Scientist: The target is a DUF3368 domain-containing protein from Pseudomonadota.

Target sequence: MAQVVIADAGPLLALAKLDSLHLLEKLFGTVLIPEAVQRECMAKSGEDSQRIQQAIDSQQLQVISSDAVTSVVLPRSLGDGEKEAISLAIQYENSLLIVDDQLARRQAAKLGLTFIGLIRLLAIAEQQGLLDSAEQAVETVSLAGYRVSLKILRQIQSK

Starting minibinder: MATREDYRRAAERVLAAPSHREFYLRVDEAVSMFRAEARRAGGLSDEERELFSELRSIVIIAGEADPRTYRIARRLAEELLASLQ

Structure prediction before any mutation:
Amino acid sequence: MAQVVIADAGPLLALAKLDSLHLLEKLFGTVLIPEAVQRECMAKSGEDSQRIQQAIDSQQLQVISSDAVTSVVLPRSLGDGEKEAISLAIQYENSLLIVDDQLARRQAAKLGLTFIGLIRLLAIAEQQGLLDSAEQAVETVSLAGYRVSLKILRQIQSK
Amino acid sequence: MATREDYRRAAERVLAAPSHREFYLRVDEAVSMFRAEARRAGGLSDEERELFSELRSIVIIAGEADPRTYRIARRLAEELLASLQ
């Protein structure tokens, strides 16, 4: 069954910080990113944006032009990347969004879309042996300023 | 139209599954019911809708019976049932 996976900028930047964009390829193969997500990822020059560009160049990430995305009405407070990611996901019968923003997740859920957040993705990657330590990964991105919590990770992983 | 009680019973059926394969099949059934009515579904909170959406993501990633992700998926189903009670 072909599954279309679409990523928002936040999780991509966090994975780039971890030098772990390859997790997306191993879990999903090629991941789509809307043009607005690409712009958000490239807005700040640095190591993270360079790693994301390398993933685009190697076709691990495929950029989808804003022209190919049919807009739907979404709250004005959502970022352009989130709006395009949700709008793109609706175009496919079977899609998975990688998204952490709470308003974006709420809107996606109302639309019946499937999504996963960064922390749960890291926990699954660890369970599948693709990542040595989800706890260490969460600590690293938390120290880099991403809004993630070890408490949530531990709740996901406990019995 | 599915009711809140229908979703609660679906979550109970998921947690009562006798095998990992049956667990993932029942999750798919519950999520399919939710997805068919998501835009019109009454009786579910925003949090419950998010839990259903996340539960399907684990099935997609784990495939039909990956035992290594079963614990994570089961934990999420338990959170969903707790909210529906």

Colleague: Every structure and outcome here comes from computer prediction, not from measurement.

Scientist: The first round is S57G. The binder's serine hydrogen-bonds to the backbone of target F115 and packs against I116. What happens without it?

Colleague: Predicted binding is improved, so G57 is kept. Glycine only grazes target L96, T114 and F115, but binder S53 gains a backbone-to-backbone hydrogen bond with F115, and binder E50 a salt bridge with target R106. Removing the side chain may let the helix settle closer.

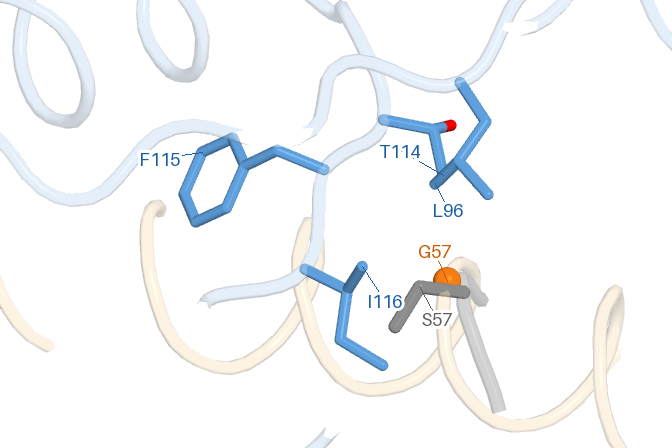
S57G beside target L96, T114, F115 and I116, with the old side chain gray, the new one orange and target residues blue. These views use one predicted model apiece and draw its polar contacts as dashes; the description keeps to bonds found in a majority of the models.

Scientist: And T69I? In the running best, this loop threonine rests against target I124.

Colleague: It is predicted to bind more tightly and becomes the running best. Isoleucine keeps that contact, and binder I72 now reaches target R120. A fully nonpolar side chain probably suits the hydrophobic I124 better.

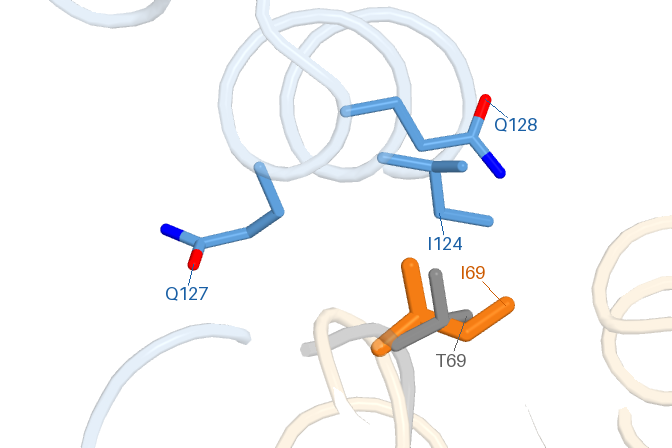
T69I with target I124, Q127 and Q128.

Scientist: What about L76F, in the binder's fourth helix, where leucine lies against target R120?

Colleague: Predicted binding is sharply reduced, so leucine stays. Phenylalanine still touches R120, but binder I72 loses its contact there, and binder R56 loses a hydrogen bond to target N94. The bulkier ring may push the surfaces out of alignment.

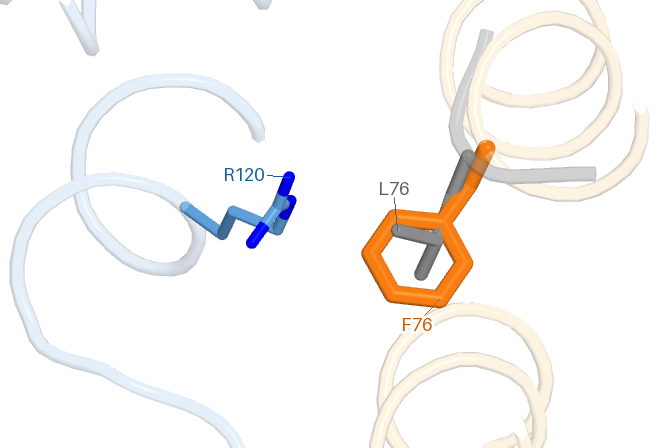
L76F with target R120.

Scientist: Next is E54D, in the third helix. The glutamate forms salt bridges with target R105 and R120, hydrogen-bonds to the G117 backbone, and packs against F115, I116 and R120.

Colleague: That is predicted to be severely damaging and is discarded. The model cannot place the binder reliably, so there are no new contacts to interpret. Aspartate keeps the charge but is a carbon shorter, suggesting that reach matters here.

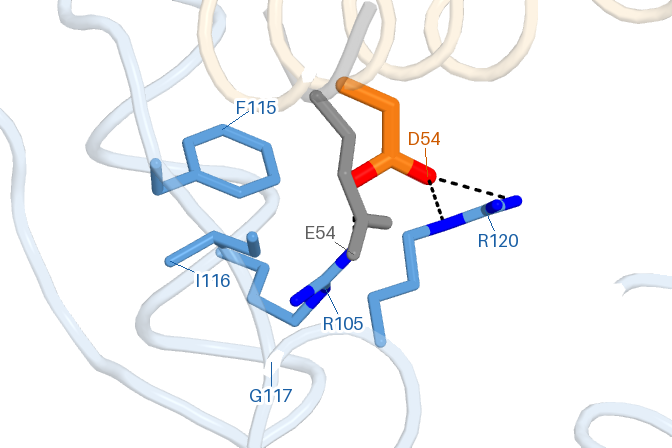
E54D with target R105, F115, I116, G117 and R120.

Scientist: How does S53T fare? Serine touches target A109 and F115 and hydrogen-bonds to the backbones of L113 and F115.

Colleague: It is far inferior by the score, and serine remains. Threonine touches target T114 and F115 but loses the hydrogen bonds and the A109 contact. Its extra methyl group probably crowds a close approach to the target's backbone.

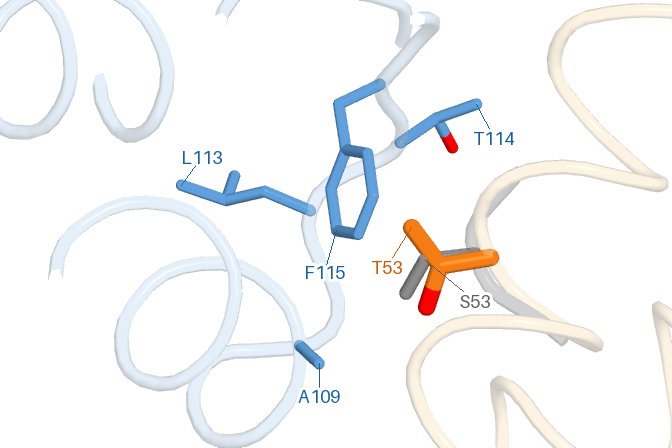
S53T with target A109, L113, T114 and F115.

Scientist: Now V31S/E50M/L81A. Of these, only E50 steadily touches the target, packing against R106 and F115 and forming a salt bridge with R106.

Colleague: The combination is predicted to improve binding, and all three edits carry forward. Methionine gives up the salt bridge but adds packing against target R105, while binder R56 loses its hydrogen bond to target N94. S31 and A81 remain away from the interface. Methionine may suit the aromatic ring and the arginines' carbon chains, though no single edit can take the credit.

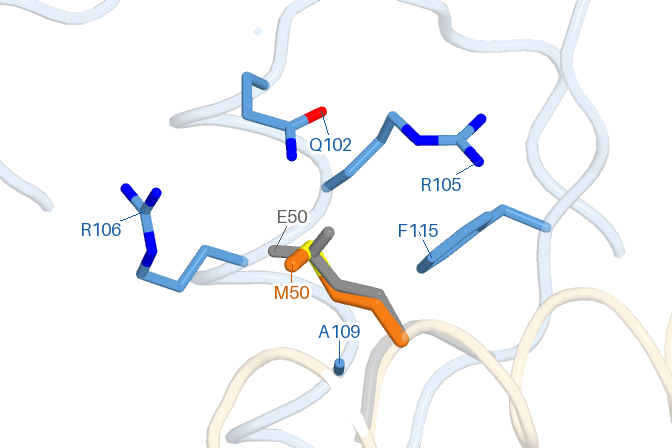
E50M with target Q102, R105, R106, A109 and F115.

Scientist: What of E54A/I61V/R68L? E54 pairs with target R105 and R120, I61 packs against target F28 and I124, and R68 touches target Q127 and Q128, hydrogen-bonding to the latter's backbone.

Colleague: Predicted binding is greatly reduced, leaving the running best as it is. Alanine touches only F115, and leucine only Q127. Valine keeps isoleucine's partners and adds target L27 and I116. Losing the salt bridges is a plausible cause, but the other edits may contribute.

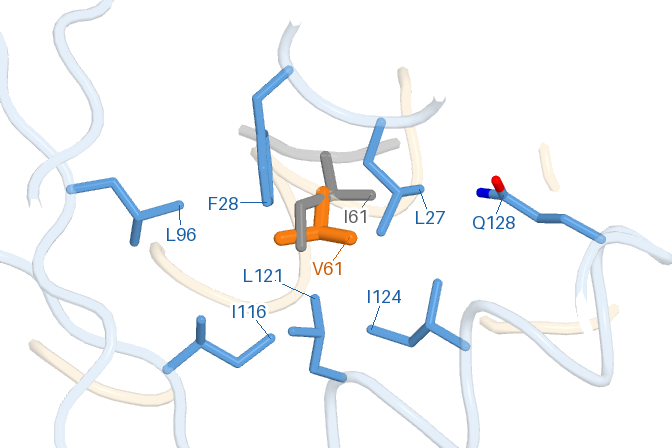
I61V with target L27, F28, L96, I116, L121, I124 and Q128.

Scientist: D6E is in the binder's first helix, where aspartate has no lasting target contact. Any effect?

Colleague: Predicted binding is essentially unchanged, and the edit is not adopted. Glutamate is also clear of the target, which probably explains the tolerance. Binder R71 and R75 pick up contacts with the target's tail, without evident benefit.

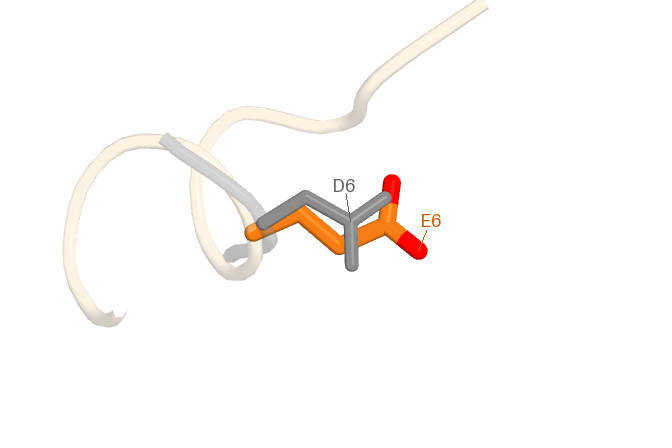
D6E, with no target residue near enough to draw.

Scientist: Then M50F/R56F/I58V. M50 lies against target R105, R106 and F115, R56 packs against and hydrogen-bonds to target T114, and I58 touches target R120 and I124.

Colleague: This design is predicted to bind much more weakly and is dropped. Each replacement keeps the same packing partners, although F56 cannot make the hydrogen bond. That loss or a poorer fit could matter, but the contacts do not clearly explain so large a decline.

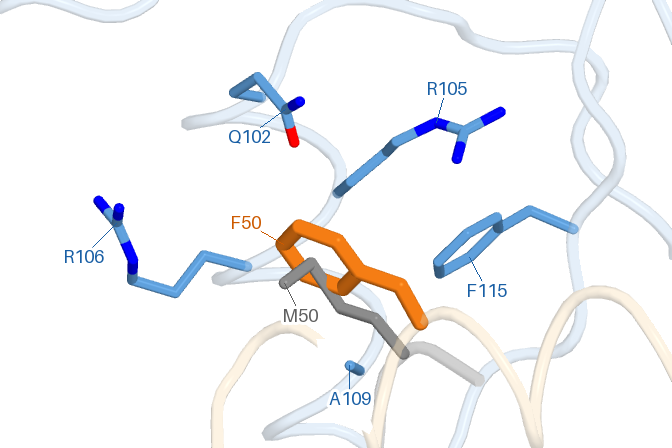
M50F with target Q102, R105, R106, A109 and F115.

Scientist: And E54R/R68D/I69S? These replace the binder's partners for target R105 and R120, for Q127 and Q128, and for I124, respectively.

Colleague: Together they are predicted to impair binding severely, so none is kept. No dependable bound arrangement emerges. R54 would put positive charge beside the target's arginines, and S69 would remove hydrophobic cover from I124, but these effects cannot be separated from that of R68D.

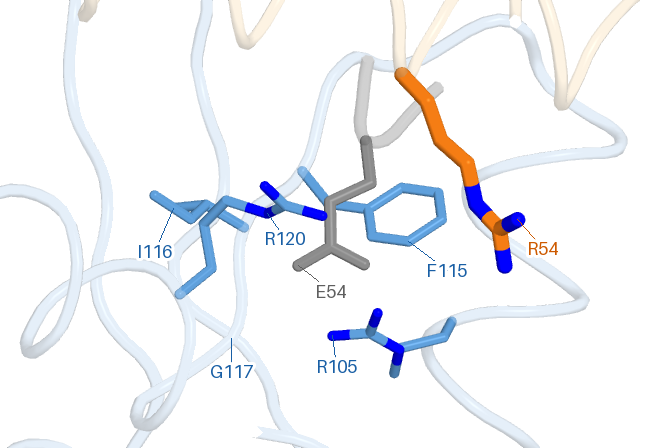
E54R with target R105, F115, I116, G117 and R120.

Scientist: What happens with V27A/F34Y/A65V? None of the original residues touches the target consistently.

Colleague: The set is predicted to be advantageous and joins the running best. Y34, in the second helix, hydrogen-bonds to the backbone of target A109, while A27 and V65 make no regular contact. Binder R35 loses a hydrogen bond to target G112, and binder I58 loses touch with target I124. Tyrosine's added hydroxyl is a plausible source of the gain, though this round does not isolate it.

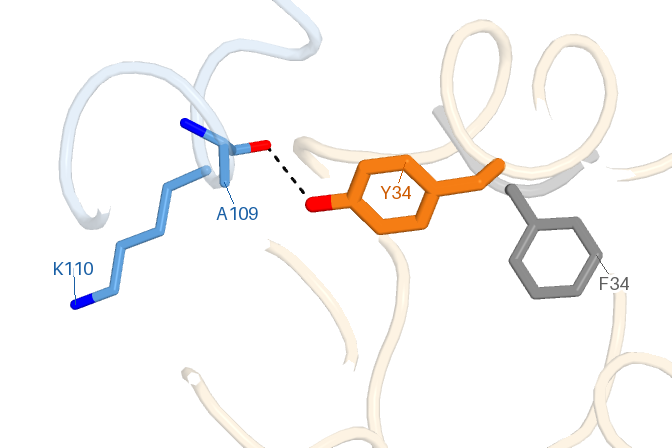
F34Y with target A109 and K110.

Scientist: How about M50P, replacing the methionine that covers target R105, R106 and F115?

Colleague: It is predicted to be tolerated, with no clear gain, so methionine stays. Proline keeps R106 and F115 and trades R105 for A109. Proline often disrupts helices, but here a compact nonpolar residue apparently serves about as well as a long one.

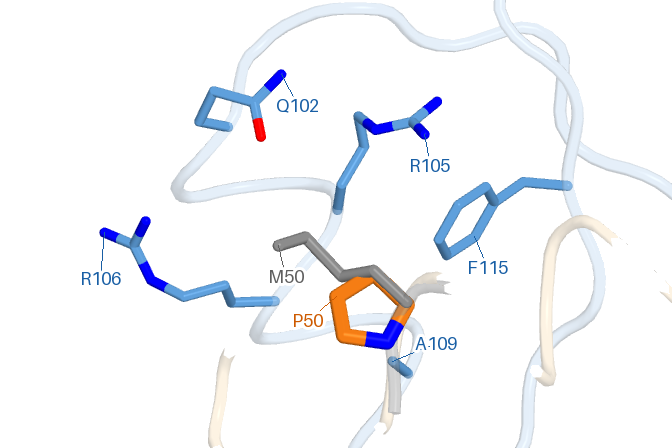
M50P with target Q102, R105, R106, A109 and F115.

Scientist: Consider R49W/M50V/E54I. R49 only brushes target A109 and K110, M50 covers target R105, R106 and F115, and E54 bridges target R105 and R120.

Colleague: By the score this is markedly inferior, and it is set aside. Tryptophan just skims A109, and valine keeps methionine's partners. Isoleucine touches F115 and R120 but loses the salt bridges and the hydrogen bond to target G117. Packing probably cannot replace that polar network, although the edits share the result.

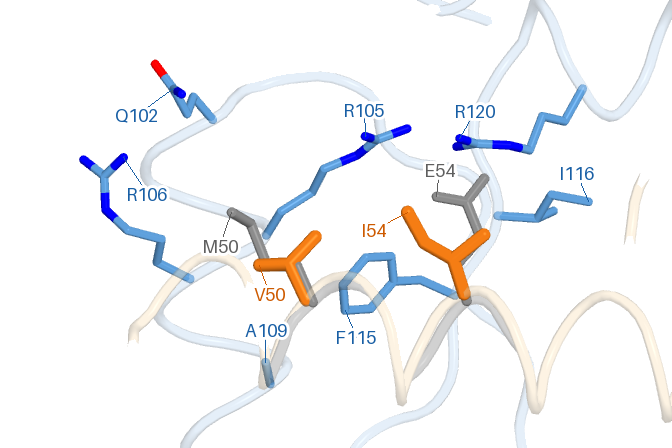
E54I and M50V with target Q102, R105, R106, A109, F115, I116 and R120.

Scientist: What does R39D do? This second-helix arginine packs against target L111 and hydrogen-bonds to its backbone.

Colleague: Predicted binding stays about level, and arginine is retained. Aspartate instead touches target K110, with a hydrogen bond between their backbones. The new contacts may compensate for the old, and positive charge seems unnecessary here.

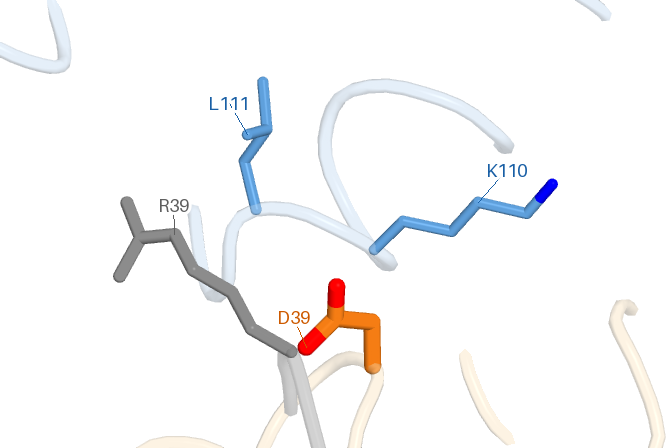
R39D with target K110 and L111.

Scientist: And S53I/E54N/I72W? S53 touches target A109 and F115 and hydrogen-bonds to the L113 backbone, E54 pairs with target R105 and R120, and I72 sits against target R120, A123, I124 and I156.

Colleague: A large reduction in binding is predicted, and the edits are dropped. The binder's placement is too uncertain to show new contacts. Crowding at 53, lost charge at 54 and tryptophan's bulk at 72 could each contribute.

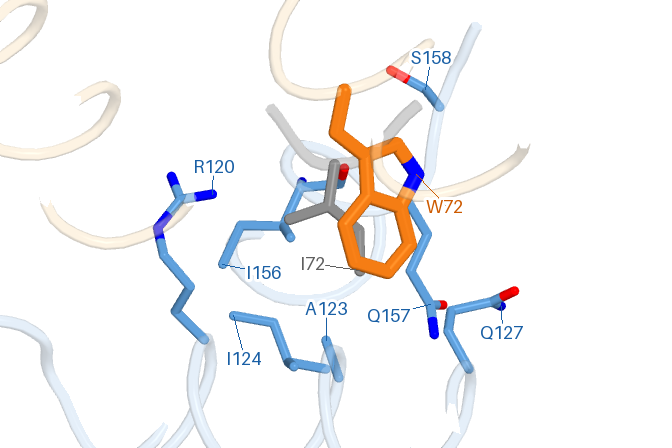
I72W with target R120, A123, I124, Q127, I156, Q157 and S158.

Scientist: Which design is best overall?

Colleague: The one carrying V27A/V31S/F34Y/E50M/S57G/A65V/T69I/L81A. It is far superior to the start by the score, and its interface is predicted with confidence.

Final sequence: MATREDYRRAAERVLAAPSHREFYLRADEASSMYRAEARRAGGLSDEERMLFSELRGIVIIAGEVDPRIYRIARRLAEELAASLQ

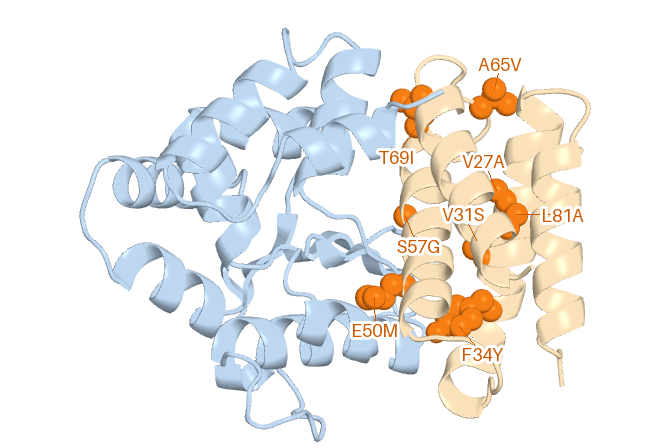
The final complex, with the target pale blue, the binder pale orange and the side chains that differ from the start as orange spheres.

Scientist: So what does this target want from a binder?

Colleague: The predictions favor glutamate at binder position 54, long enough to reach target R105 and R120. Every design replacing it fares far worse, though only aspartate is tried alone. They also favor small residues along the target's L113 to I116 loop, with serine at 53 and glycine at 57.

Around target I124 and R120, the predictions favor aliphatic side chains: isoleucine at binder 69 and leucine at 76, alongside the original I58, I61 and I72. Methionine or proline suits position 50, over target F115. Tyrosine at 34 offers a hydrogen bond to target A109, though its own contribution is uncertain. Binder positions 6 and 39 tolerate the edits tried. The changes predicted to be worth avoiding are shortening or removing the acid at 54, branching at 53, and an aromatic ring at 76.